The target is a FAS1-like dehydratase domain-containing protein from Pontibacillus, possibly a single domain of it: MEKWKDAQTDRIPITITRDEVRRFAKGVIEENLIYFDEEKAREQGFEDLPLPVTMPVTFWHYFSIPWLKEVSEPLIHGKQGFEYHHPLICNHTYQGQLILNDVYEKTGSKGTMIFLEHTLNLYSQEELHAEVFTTLILFKKEGV

The starting binder is a nanobody (VHH): EVQLVESGGGLVQAGGSLRLSCVASGINSRLLFAAWYRQPPGNERDWVATILLLMAFYADSVKGRFTVSRDNAKNTLYLQMNSLEPEDTATYYCWDILKDIWGQGTLVTVSS

Structure prediction before any mutation:
């Protein structure tokens, strides 16, 4: 796993529709009308429906991720964080790129854990709009 | 067409435990972005829990008692329900948020 440190995907275009925003907002029990009603969103200064803060986590499914293709172990959730420089807006195309920033191990009573620290970068016209930080954890196989 | 199939419902006494399963049938769904809802008799569907990749969110009424999890090898979403109460009686539905697909539901009855 350590050989994959600093690996990155290609940049890929990602565009989210209004219906996708509404569906996600419903799924996470978001109540603010800015995620459902374009007029309410525009009254708050958005061009269109903004994406809920956690929605970019769903963008992982767009990527082919080489450092996870050979992983058969269950992946465990670690930390999840977000850094927004600008809101993400539906019907706008972003360029997304997933990066494995760090790989490290911790040993405990249940064995050795491998930590995979990821950043998903979202660009609009060469400007970084959002960063999504995701820690994935897996147990190292015994006898390795 | 494609469906989600819930299973594991049944009759259980108050204080008991039950595990529900949701399996995607006929689609390449990994249930990475999915939710559990429940519909008590004579009421509307209420949110129970959501899973986003590896993050889990719970309704206040079930926090500490219910746990959502996923088995990637089986492409199956689970809802572990502990310390069940009669108020948990409902038909439980699985929803694939990304694909916008609902299951048929599985009935859970909690008796006192």
């Amino acid at each position: 796993m350590e050989k994959w440190k600093d690996a990155q995907t290609d940049r890929i275009p990602i565009t989210i529709t209004r219906d996708e925003v509404r569906r996600f907002a419903k799924g996470v029990i978001e109540e603010n009308l800015i995620y459902f009603d374009e007029e309410k969103a525009r009254e708050q200064g958005f061009e269109d429906l903004p994406l809920p803060v956690t929605m970019p986590v769903t963008f992982w499914h767009y990527f082919s991720i080489p450092w996870l293709k050979e992983v058969s172990e269950p992946l465990i959730h670690g930390k999840q964080g977000f850094e927004y420089h600008h809101p993400l807006i539906c019907n706008h195309t972003y360029q997304g790129q997933l990066i494995l920033n760090d790989v490290y191990e911790k040993t405990g009573s249940k064995g050795t854990m491998i930590f995979l620290e990821h950043t998903l970068n979202l660009y609009s016209q060469e400007e970084l709009h959002a960063e999504v930080f995701t820690t994935l954890i897996l147990f190292k196989k015994e006898g390795v | 067409e494609v469906q989600l199939v819930e299973s594991g419902g049944g009759l259980v006494q108050a204080g008991g435990s039950l595990r529900l399963s949701c399996v995607a049938s006929g689609i390449n769904s990994r249930l990475l972005f999915a939710a559990w809802y429940r519909q008590p008799p004579g009421n509307e569907r209420d949110w129970v829990a959501t899973i986003l990749l590896l993050m889990a969110f719970y309704a206040d009424s079930v926090k500490g008692r219910f746990t959502v999890s996923r088995d990637n090898a089986k492409n199956t979403l689970y809802l572990q329900m502990n310390s069940l109460e009669p108020e948990d009686t409902a038909t439980y539905y699985c929803w694939d948020i990304l694909k916008d697909i609902w299951g048929q539901g599985t009935l859970v009855t909690v008796s006192s």

The target site comprises a largely helical stretch from R23 to I29, a helical patch of T54, V57, T58 and H61, and a mostly strand segment from L75 to Q80. Numbering is sequential along each chain, and residues not marked as the target's belong to the nanobody.

At the start, CDR3 lies against target R23, K26, G27 and H61, and CDR1 meets target V57 and T58. CDR2 reaches from the helices to the strand, while framework Y37 and W47 touch target K26 and I29, respectively. All structures and binding effects are computed, not measured.

## Mutant 1

F33→Y/L54→V/F57→M/I97→L is predicted to strengthen binding and becomes the best design so far. In CDR1, Y33 keeps the packing against target V57 and T58 and adds a hydrogen bond to the target V57 backbone, presumably through its hydroxyl. In CDR2, position 54 moves from target I76 and H77 to target G78 and Q80, and M57 grazes target V28, where F57 had no stable contact. In CDR3, L97 retains a backbone hydrogen bond to target R23 but packs on target F24 and G27 instead of R23 and G27. No single change can be credited.

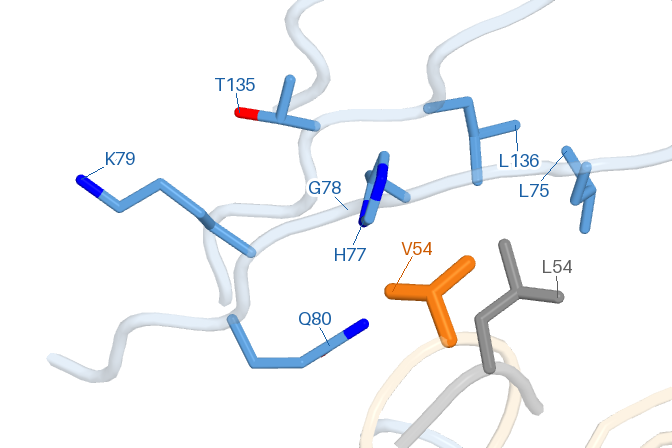
L54→V near target H77, G78 and Q80, with the old side chain gray, the new one orange and target residues blue. Here and below, any dashes link polar atoms that lie close in one sampled model; the text follows the consensus of the predictions, so the two can differ.

## Mutant 2

L97→F is computed to be favorable and is carried forward. F97 preserves the contacts of leucine and also reaches target V28, suggesting that the broad ring covers this nonpolar helix surface more fully. Elsewhere, D100 gains a salt bridge to target R23 and L53 gains contact with target H77, while V54 leaves target G78 and Q80.

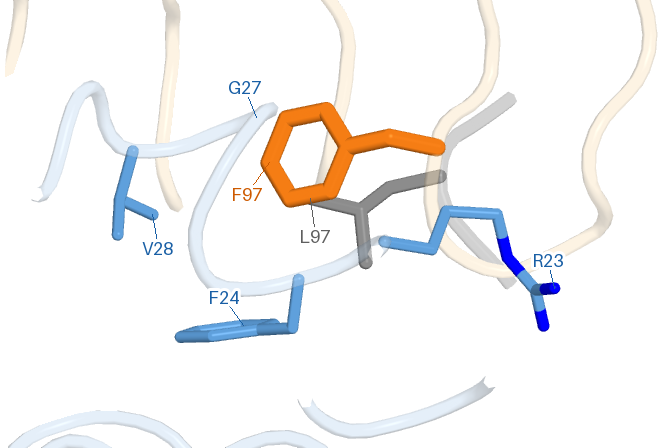
L97→F beside target R23, F24, G27 and V28.

## Mutant 3

W95→S is predicted to weaken binding greatly, leaving mutant 2 as the best design so far. The CDR3 tryptophan lies across target R23, K26 and G27, whereas the serine mutant cannot be placed reliably. Glycine leaves a helix face open to a flat ring, and serine is probably too small to cover it.

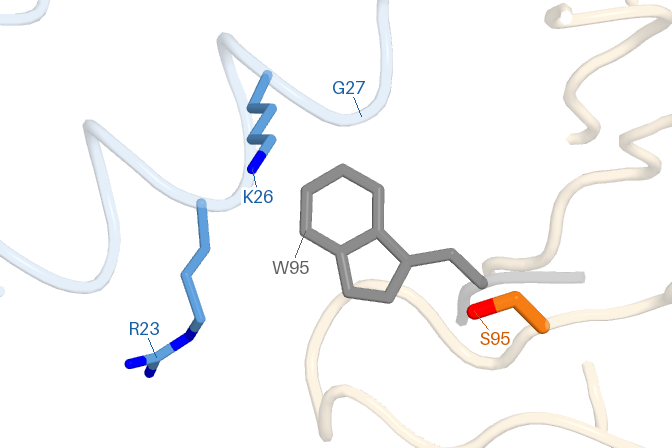
W95→S with target R23, K26 and G27.

## Mutant 4

L53→F scores below the best design so far and is dropped. Leucine at this CDR2 position bridges target V57 and H77, but phenylalanine touches only the histidine, and the D100 salt bridge is lost. The rigid ring may fit less well between helix and strand.

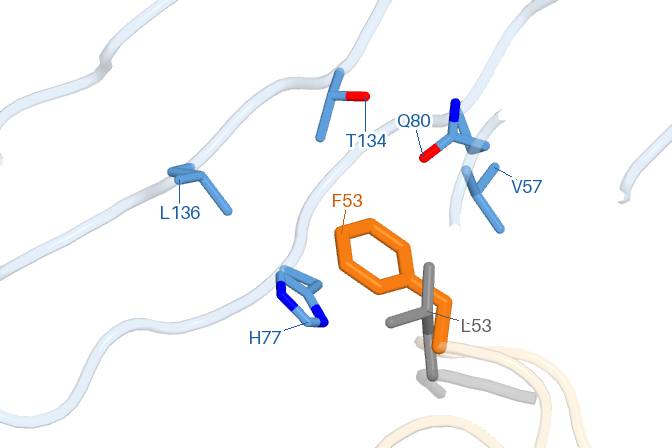
L53→F near target V57, H77 and Q80.

## Mutant 5

Y33→Q/W95→L/F97→L/D100→E is expected to reduce affinity sharply and is not kept. No dependable binding mode emerges, so the new contacts are unknown. The changes remove three aromatic rings from the target helices and lengthen the acid that pairs with target R23. Lost packing is a plausible cause, although the contributions cannot be separated here.

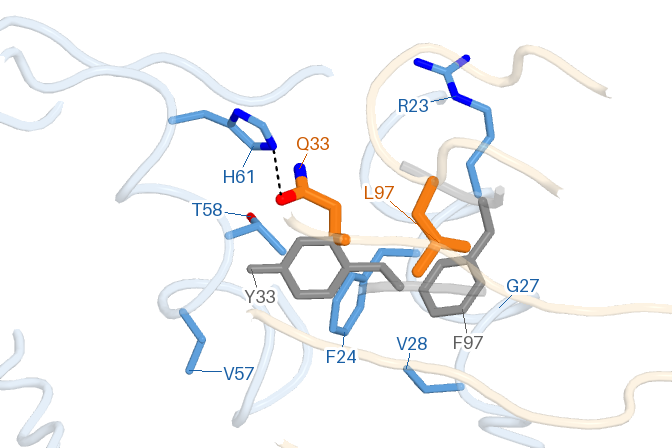
F97→L and Y33→Q with target F24, G27, V28, V57 and T58.

## Mutant 6

T50→Q is predicted to be highly damaging, and threonine stays. This CDR2 residue hydrogen-bonds to the backbone of target G27, and with glutamine the position of the nanobody becomes uncertain. Glutamine can also donate a hydrogen bond, but it may be too long for this spacing.

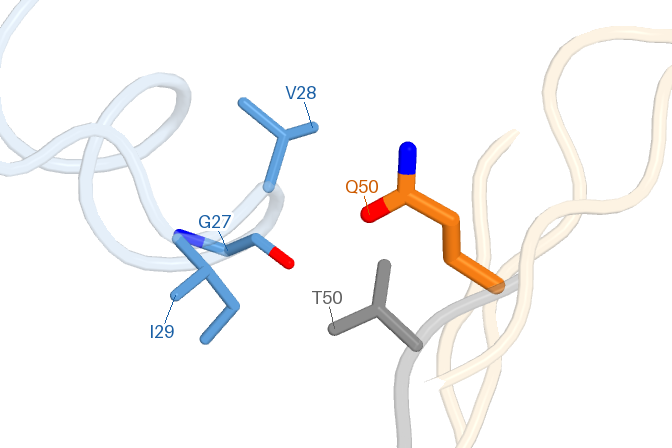
T50→Q beside target G27, V28 and I29.

## Mutant 7

T50→I is computed to be strongly unfavorable and is discarded. It too yields no reliable complex. Isoleucine shares the branching of threonine but lacks its hydroxyl, so the two changes together suggest that the target G27 backbone needs a partner that is both short and polar.

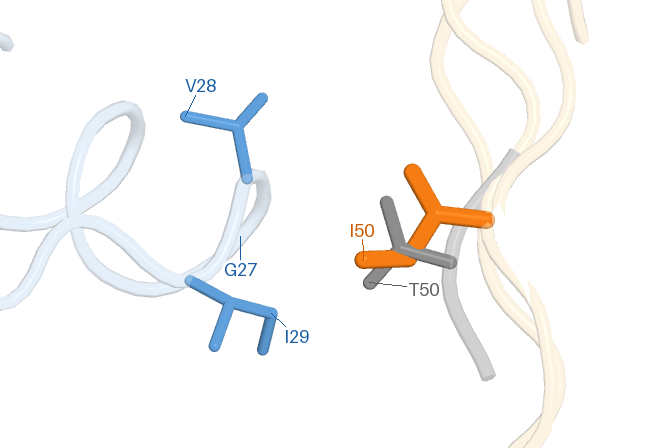
T50→I beside target G27, V28 and I29.

## Mutant 8

L53→M is predicted to be tolerated, scoring about level with the best design so far, which keeps leucine. Methionine maintains contact with both target V57 and H77. Unlike phenylalanine, a flexible side chain of roughly leucine's size seems able to span the two.

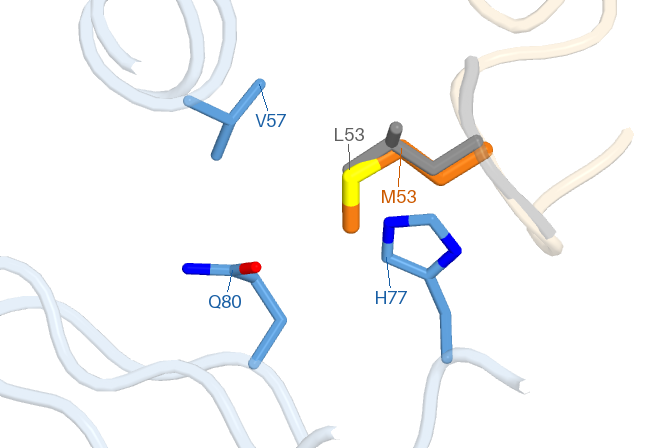
L53→M near target V57, H77 and Q80.

## Mutant 9

V54→I/F97→Y/L98→V/D100→M scores far below the best design so far and is set aside. Its contacts cannot be assigned with confidence. Methionine cannot form the salt bridge to target R23, tyrosine brings a hydroxyl toward a nonpolar patch, and valine shortens the CDR3 side chain that rests on target T58 and H61. Any of these could matter, as could the change to V54, which only brushes target H77.

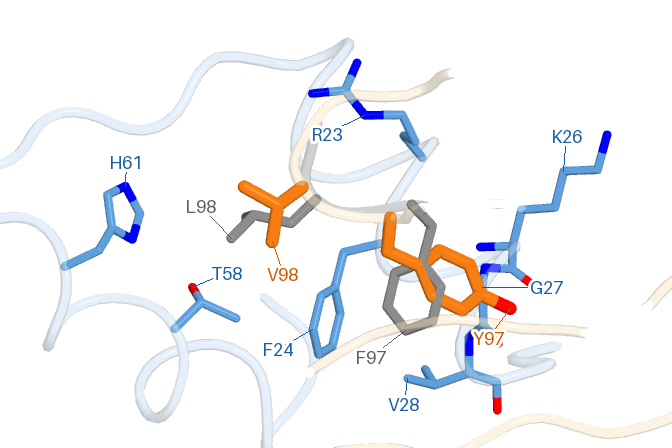
F97→Y and L98→V, laid onto the earlier design's pose, with target R23, F24, V28, T58 and H61.

## Mutant 10

F97→R is expected to reduce affinity severely and is rejected. The model finds no convincing arrangement for this mutant. Arginine probably suits the nonpolar surface of target F24, G27 and V28 poorly, and it would bring a positive charge near target R23.

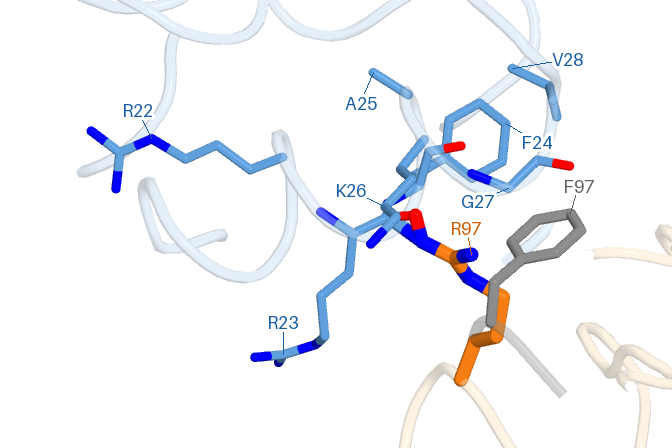
F97→R against the target segment from R22 to V28.

## Mutant 11

W95→L is predicted to weaken binding markedly, so tryptophan is retained. Leucine makes no lasting contact in place of the packing on target R23, K26 and G27. Both the F97 backbone hydrogen bond and the D100 salt bridge to target R23 also disappear. Hydrophobicity alone thus appears insufficient, and the large ring may help position the rest of CDR3.

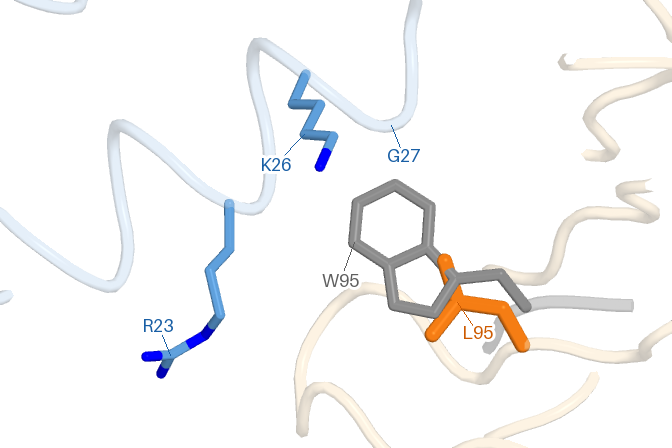
W95→L with target R23, K26 and G27.

## Mutant 12

Y33→S/T50→N/W95→Y/L98→F is computed to be very unfavorable and is not adopted. The resulting complex is too uncertain to interpret. Smaller residues at 33 and 95 may lose packing, asparagine may miss the target G27 backbone, and phenylalanine may crowd target T58 and H61, but none of these changes is tested alone.

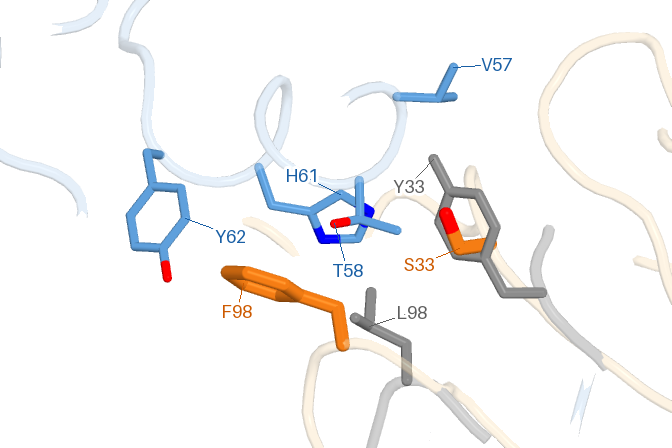
L98→F and Y33→S near target V57, T58, H61 and Y62.

## Mutant 13

M57→V scores far below the best design so far, which remains mutant 2. There, methionine rests on target V28, which the shorter valine apparently cannot reach. The D100 salt bridge is also lost, although these differences may not fully explain so large a drop.

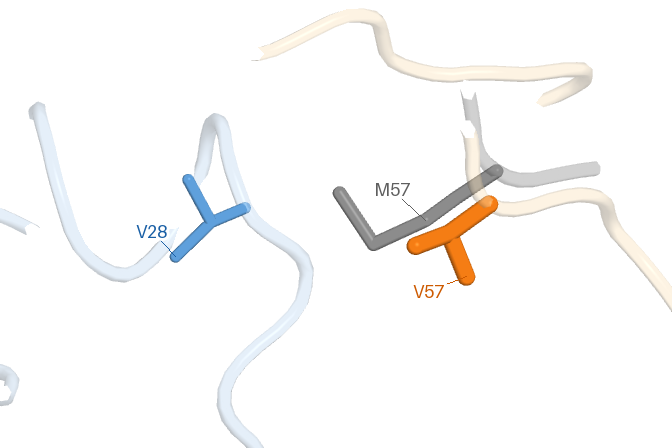
M57→V next to target V28.

## Mutant 14

D100→L is predicted to be severely damaging and is not carried forward. Aspartate at this CDR3 position packs against target R23 and pairs with its charge, while the leucine mutant has no trustworthy placement. Because the two side chains are similar in shape, the missing negative charge is the likely cause.

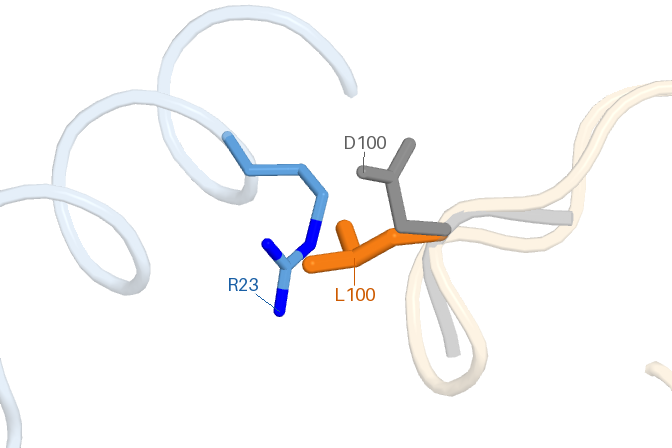
D100→L, laid onto the earlier design's pose, with target R23.

## Mutant 15

Y33→N is expected to reduce affinity substantially, and tyrosine is kept. Asparagine still touches target T58 but loses both the packing and the hydrogen bond at target V57. The nanobody shifts, gaining contacts at target H61 and Q80 while losing the L53 contact with target H77, the F97 contact with target V28 and the salt bridge. The reach of tyrosine probably helps set the orientation of the binder.

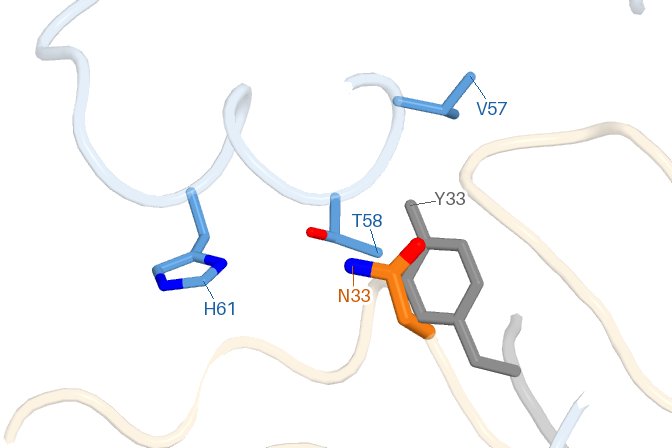
Y33→N with target V57, T58 and H61.

## Mutant 16

V54→N is predicted to strengthen binding and becomes the best design so far. Valine makes only glancing contact with target H77, whereas asparagine packs against it and hydrogen-bonds to its backbone. A small amide likely suits the available polar backbone of this strand better than a hydrocarbon does.

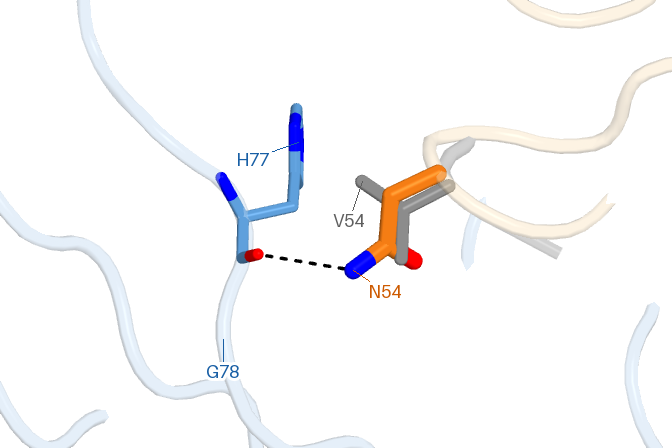
V54→N beside target H77 and G78.

## Final design

Mutant 16 is the best design overall and scores far above the start, with a confidently modelled interface. It carries F33→Y/L54→N/F57→M/I97→F.

Its sequence is: EVQLVESGGGLVQAGGSLRLSCVASGINSRLLYAAWYRQPPGNERDWVATILLNMAMYADSVKGRFTVSRDNAKNTLYLQMNSLEPEDTATYYCWDFLKDIWGQGTLVTVSS

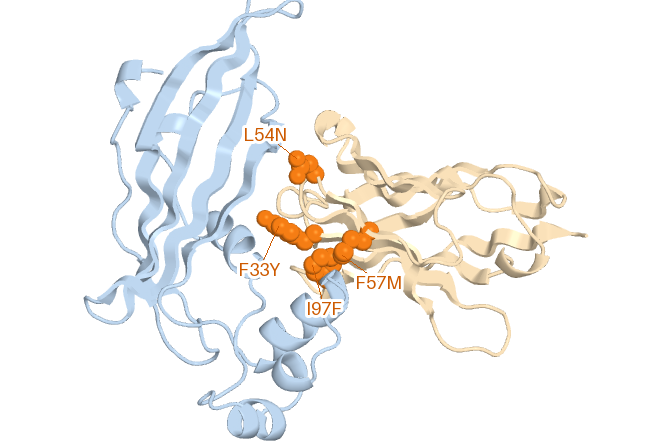
The final complex, with the target pale blue, the nanobody pale orange and side chains that differ from the start as orange spheres.

## What the target favors

The predictions favor broad aromatic coverage of the helix around target G27, with W95 over target R23 and K26 and F97 over target F24 and V28. Around these rings they favor an aspartate at 100 to pair with target R23, the short hydroxyl-bearing T50 for the target G27 backbone, and a long, flexible methionine at 57 to reach target V28.

On the other helical patch, the preferred design uses Y33 to bond to the target V57 backbone and L98 to cover target T58 and H61, although position 98 is never varied alone. Leucine or methionine at 53 links this patch to the strand, where asparagine at 54 is favored for the target H77 backbone.

The predictions argue against smaller residues at 33, 57 and 95, a longer or nonpolar residue at 50, phenylalanine at 53, a positive charge at 97 and loss of the acid at 100.